# Changes to a nanobody against a Xanthocytophaga DUF4377 protein

The target is a DUF4377 domain-containing protein from Xanthocytophaga.

Target sequence: MKIKIVTIVALALYLCGCKKEEKQPEYGCDSPVLSTVRDVPGVLYYNKANNNISLVTQAGSIFGFYQVCNPEYEQFEQLNYKTQDSIPVLFDGQLKASEPQMSPAVYTYYTITILSISKR

Starting nanobody, numbered sequentially along the chain: QVQLVESGGGLVQPGGSLRLSCAASGFTFSDYPSSWVRQAPGEGFEWVSSIFPGGTTLDGDSAKGRFTTSRDDAKNTLYLQMSNLQPEDTGVYYCATDQGEDDSFQHMSWGQGTQVTVSS

Every structure and effect reported here comes from computational prediction rather than measurement.

## Round 1: D31I

With D31I, the binder is predicted to hold the target more loosely than the starting design does. In CDR1, D31 only grazes target Y45. Isoleucine replaces its charge with a branched hydrocarbon, and the variant cannot be placed reliably on the target. So marginal a contact does not explain the loss, and the starting design remains the running best.

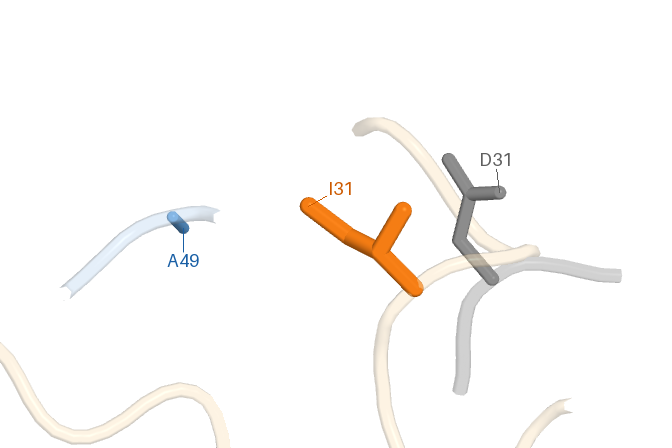
D31I near target A49, with the old side chain in gray, the new one in orange and the target in blue. Here and below, any dashes link polar atoms that lie close in one sampled model; the text goes by what most predictions agree on, which may be fewer bonds.

## Round 2: T56I

T56I probably makes no real difference to predicted affinity. In CDR2, T56 rests on target V43 and hydrogen-bonds to target S86. Isoleucine gives up that bond but lies against target V43, S86, I87 and P88. Elsewhere, binder S35 hydrogen-bonds to target Y107, binder L58 meets target F63, and the backbone of binder D59 bonds to target Q58. The added contacts may simply offset the lost hydroxyl, and the change is not kept.

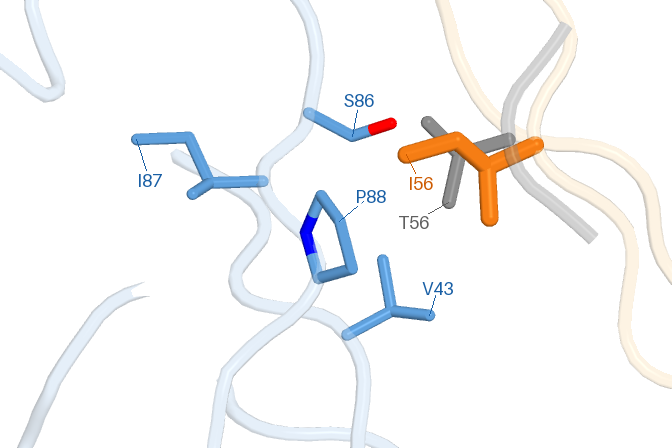
T56I with target V43, S86, I87 and P88.

## Round 3: S104Y

The computed verdict on S104Y is neutral for binding. In CDR3, S104 has no persistent partner on the target, whereas the longer tyrosine reaches target Q67. Laying a ring against this polar side chain appears to add little, and serine stays.

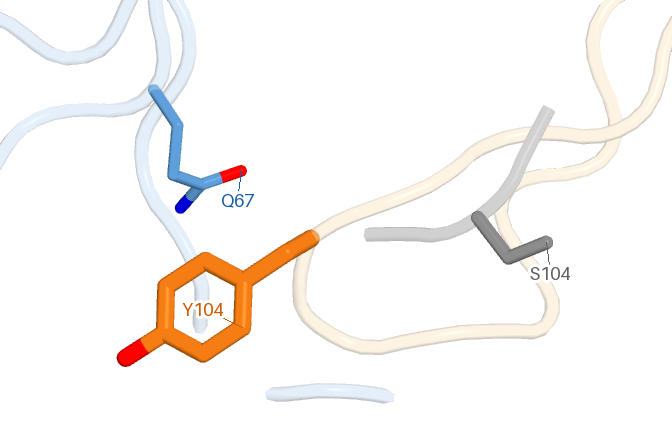
S104Y beside target Q67, with the old binder superimposed on the new pose.

## Round 4: S50P + T56D + F105H

Against the running best, the predicted outcome for S50P + T56D + F105H is a large loss of binding. Beforehand, binder S50 brushes target F63, binder T56 engages target V43 and S86, and binder F105 lies against target F65. The variant has no dependable pose. Proline could distort the strand at the start of CDR2, aspartate brings charge near a valine, and histidine makes an aromatic contact more polar. Their effects cannot be separated, and all three changes are dropped.

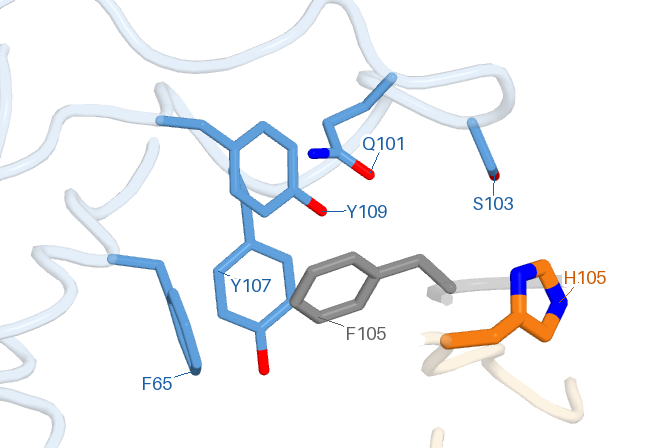
F105H among target F65, Q101, Y107 and Y109, with the variant superimposed on the earlier pose.

## Round 5: P53H

With P53H in place, binding is expected to decrease relative to the running best. In CDR2, P53 sits against target Y45 while its backbone hydrogen-bonds to target S86. With histidine, the binder's placement becomes uncertain. The compact, rigid proline plausibly shapes the loop for both interactions, and it is retained.

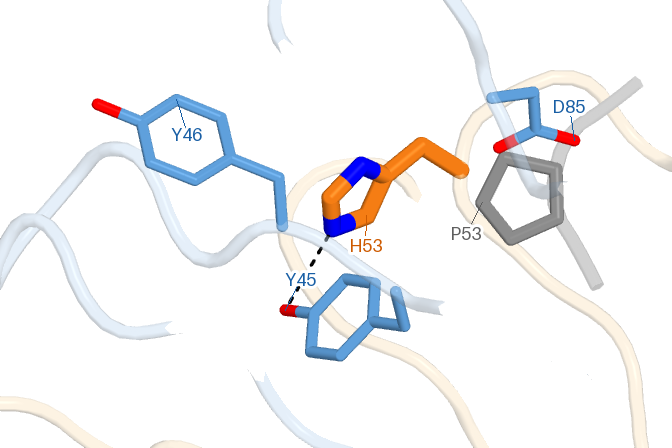
P53H with target Y45, Y46 and D85.

## Round 6: T56I + F105Y + Q106P

In terms of modelled binding, T56I + F105Y + Q106P makes the binder superior to the running best. At binder position 56, contact with target V43 and the hydrogen bond to target S86 give way to packing against target S86 and P88. The binder's ring at 105, now bearing a hydroxyl, moves from target F65 to the polar target residues E99 and Q101. Binder Q106 has no lasting contact, but proline there meets target Y109.

Proline stacks well on aromatic rings and may also stiffen CDR3. Since T56I alone is neutral, the gain likely involves the CDR3 changes, although neither is isolated. All three are carried forward.

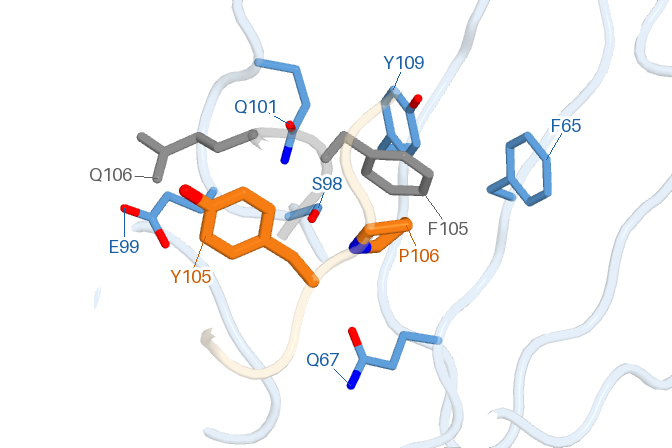
F105Y + Q106P with target F65, E99, Q101 and Y109, the old binder superimposed on the new pose.

## Round 7: F52I + I56E + P106T

The binder carrying F52I + I56E + P106T is predicted to bind more loosely than the running best. In CDR2, F52 covers target V43, Y45 and V56, while isoleucine reaches only the valines. Glutamate at binder position 56 leaves target S86 and P88 for the nonpolar target V43. Binder T106 keeps target Y109, adds target F65 and makes a backbone hydrogen bond to target Q101.

Binder P33 also gains target F65, and binder S35 and V37 gain target Y107. Losing the tyrosine contact or placing a charge beside valine may outweigh these additions, but no single change can be blamed. None is kept.

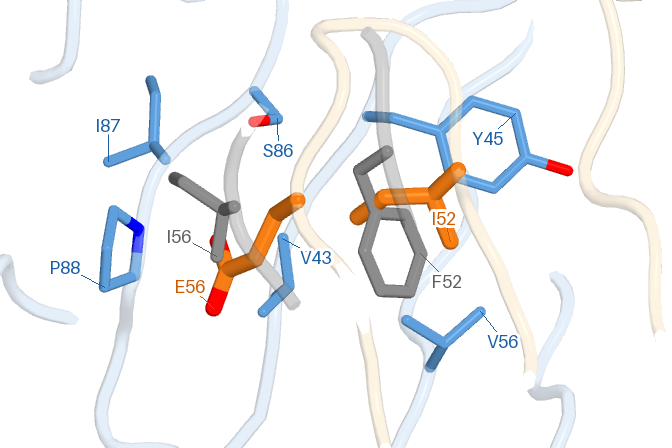
F52I + I56E with target V43, Y45, V56, S86 and P88.

## Round 8: P33L

The prediction for P33L reads as a large gain in affinity. In CDR1, P33 simply rests on target Y45. Leucine keeps that contact, extends to target F65 and forms a backbone hydrogen bond to target Y45. Unlike proline, it has a backbone NH to donate, and its longer nonpolar side chain seems well suited to this aromatic patch.

Binder Y32 now also lies against target N47 and A49, and binder D98 hydrogen-bonds to target Y45, although binder P53 loses a backbone hydrogen bond to target S86. The benefit may therefore extend to how the loops are seated. This variant becomes the running best.

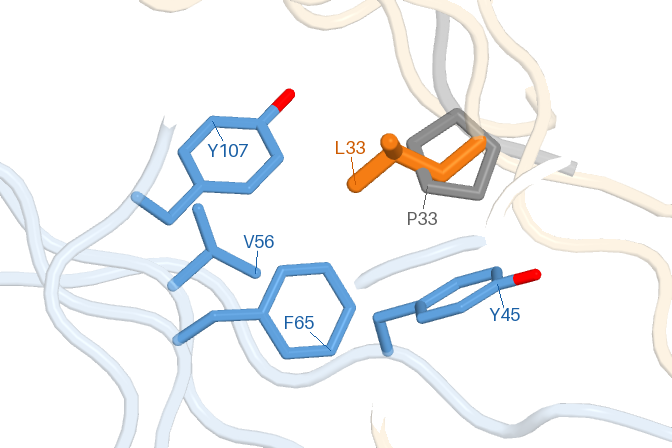
P33L with target Y45, V56, F65 and Y107.

## Round 9: G54L

G54L is computed to be strongly destabilizing for binding. In CDR2, G54 scarcely reaches target D85. Leucine presses against target D85 and S86, and binder P53 also meets that aspartate. However, a main-chain hydrogen bond still linking binder P53 to target S86 disappears, as does the contact of binder L58 with target V56. Nonpolar bulk against this polar target loop seems to displace CDR2, and glycine stays.

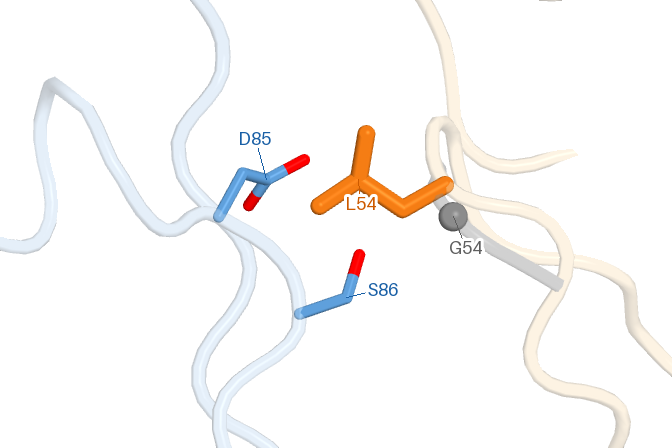
G54L beside target D85 and S86.

## Round 10: G54T

Compared with the running best, the modelled binding outcome for G54T is a loss. Threonine also replaces glycine's glancing contact with packing on target D85 and S86. Again binder P53 loses its main-chain bond to target S86, and binder L58 leaves target V56. The smaller, more polar residue costs less than leucine, but the shared pattern suggests that the turn needs glycine's size or backbone freedom. The change is dropped.

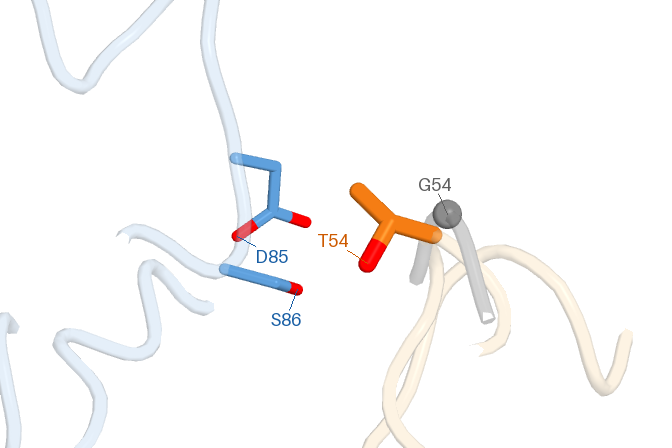
G54T beside target D85 and S86.

## Round 11: F52Y + G54F + D98V

Once F52Y + G54F + D98V is introduced, binding is expected to fall sharply. In the running best, binder F52 covers target V43, Y45, V56 and S86, binder G54 skims target D85, and binder D98 in CDR3 hydrogen-bonds to target Y45 and N47. No reliable pose emerges for the variant. Valine cannot make side-chain hydrogen bonds, phenylalanine may crowd the turn, and tyrosine adds a hydroxyl near nonpolar surface. Any of these could contribute, and the running best stands.

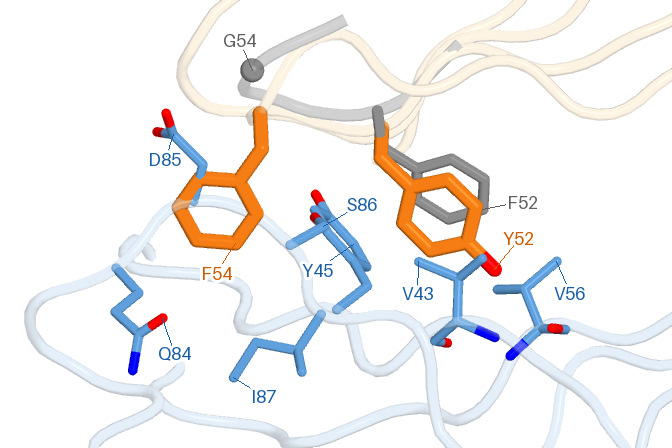
F52Y + G54F with target V43, Y45, V56, D85 and S86, the variant superimposed on the earlier pose.

## Round 12: D31N

For predicted binding, D31N leaves the binder on par with the running best. In this background, binder D31 lies against target K48 and forms a salt bridge with it. Asparagine preserves the contact without the charge, which suggests that the ion pair contributes little. The earlier loss with isoleucine could reflect a preference for polarity, though the backgrounds differ. Aspartate is retained.

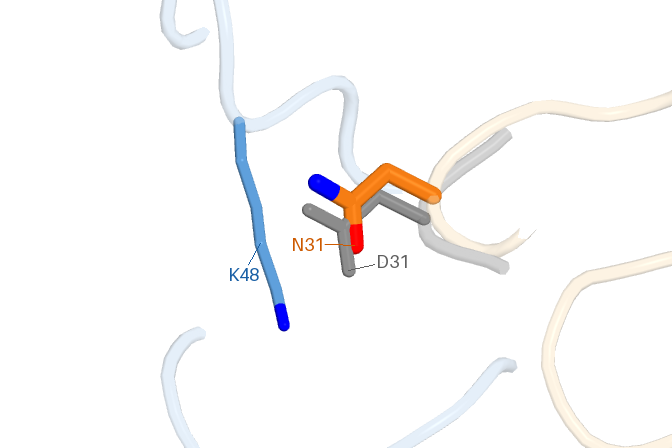
D31N beside target K48.

## Round 13: F52L

With F52L, the binder is predicted to grip the target more tightly. Leucine retains phenylalanine's contacts with target V43, Y45 and V56 and gives up target S86. Binder L33 gains target F63, binder S35 packs against target Y107 and binder W47 against target S61, while binder Y105 leaves target F65. The smaller hydrophobic side chain may let its neighbors settle closer to the target's strands. F52L joins the running best.

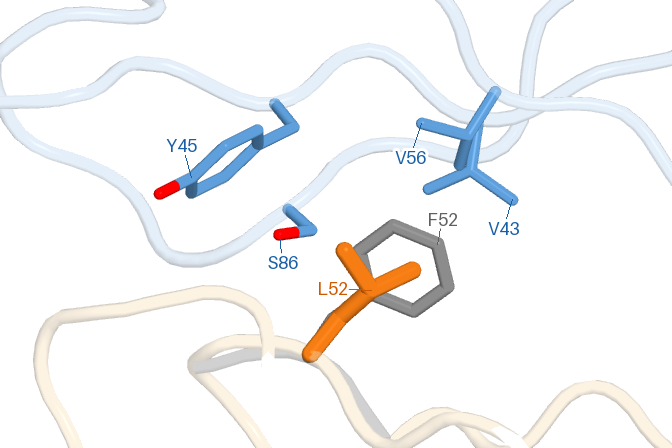
F52L with target V43, Y45, V56 and S86.

## Round 14: L52I

The prediction for L52I points to a large loss in affinity. Isoleucine keeps target V43 and V56 and touches target S86, but it misses target Y45, as it does in round 7. Binder L33 loses its backbone hydrogen bond to that tyrosine, binder S35 its packing on target Y107, and binder W47 its contact with target I62.

A new backbone hydrogen bond from binder G100 to target N50 evidently does not compensate. Because the two residues are isomers, the likely cause is shape: isoleucine branches closer to the backbone. Leucine stays.

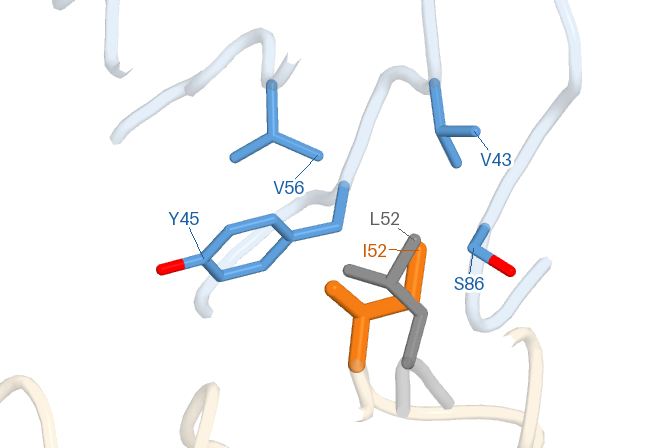
L52I with target V43, Y45, V56 and S86.

## Round 15: G54Y

The computed verdict on G54Y is heavily destabilizing for binding. A bulky ring replaces the glycine that just brushes target D85, and the complex can no longer be modelled with confidence. There are no new contacts to interpret, but the result fits the crowding inferred for leucine and threonine. The change is discarded.

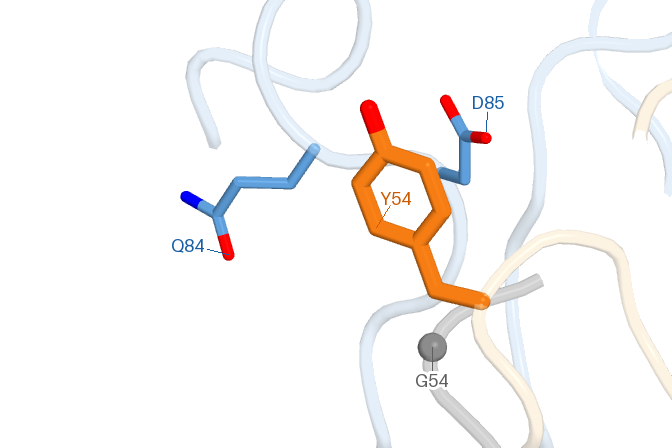
G54Y near target Q84 and D85.

## Round 16: S50W

Relative to the running best, the expected binding outcome for S50W is a loss. Binder S50 touches only target F63, whereas tryptophan spreads across target V56, F63, G64, F65 and Y107. In exchange, packing is lost between binder L33 and target F63, binder S35 and target Y107, and binder V37 and target V106. The indole suits the patch chemically but may act as a wedge that lifts its neighbors away. Serine is kept.

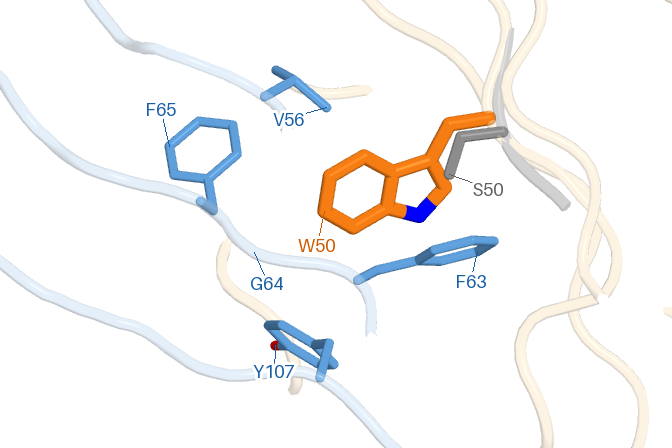
S50W among target V56, F63, G64, F65 and Y107.

## Round 17: L33V

With L33V, binding is expected to drop far below that of the running best. Binder L33 contacts target Y45, F63, F65 and Y107. The shorter valine no longer reaches the last of these and lacks the backbone hydrogen bond to target Y45. Binder Y32 also leaves target A49, binder W47 leaves target I62, and binder L52 leaves target Y45. Valine has a backbone NH too, so leucine's advantage over proline probably depends on reach and shape. The change is not kept.

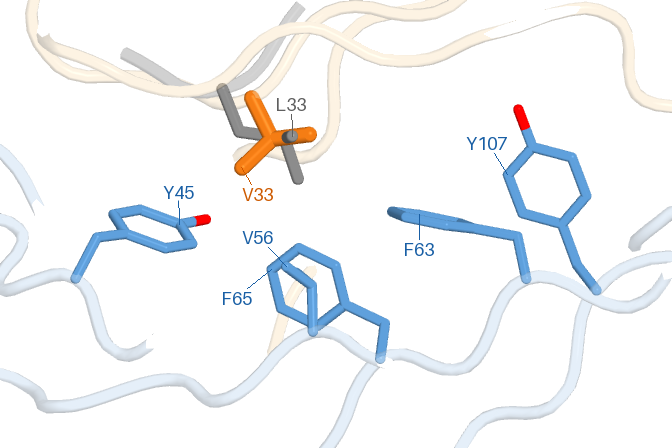
L33V with target Y45, V56, F63, F65 and Y107.

## The resulting design: P33L + F52L + T56I + F105Y + Q106P

The best design overall comes from round 13 and includes the changes from rounds 6 and 8. It is predicted to bind far better than the starting nanobody, and its interface is modelled with confidence.

Final sequence: QVQLVESGGGLVQPGGSLRLSCAASGFTFSDYLSSWVRQAPGEGFEWVSSILPGGITLDGDSAKGRFTTSRDDAKNTLYLQMSNLQPEDTGVYYCATDQGEDDSYPHMSWGQGTQVTVSS

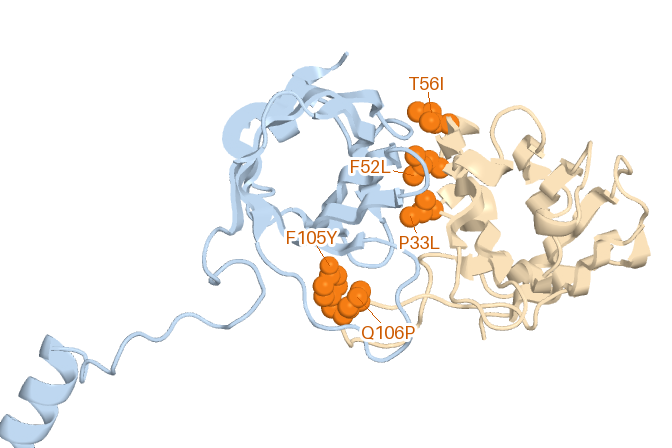
The whole final complex, with the target in pale blue, the binder in pale orange and the side chains that differ from the start as orange spheres.

## What the predictions favor for this target

The predictions favor closely fitted hydrophobic side chains over the patch formed by target V43, Y45, V56, F63, F65 and Y107. Leucine is the best residue tried at both binder positions 33 and 52. Target Y45 appears central, meeting both leucines, binder P53 and binder D98, whose hydrogen bonds also extend to target N47.

Around this center, binder I56 covers target V43, S86 and P88, binder Y105 lies on target Q67 and E99, and binder P106 meets target Y109. These three are favored only as a set. The framework supplies further nonpolar surface, with binder W47 on target I62 and F63 and binder V37, F45 and W110 around target V106, although no round tests those positions.

The predictions disfavor the β-branched valine at binder position 33 and isoleucine at 52, tryptophan in place of the small S50, histidine in place of P53, and every replacement tried for G54. Binder position 31 tolerates asparagine but fares worse with isoleucine. Added contact alone is a poor guide, since larger side chains at binder positions 50 and 54 touch more of the target while their neighbors lose contact and predicted binding falls.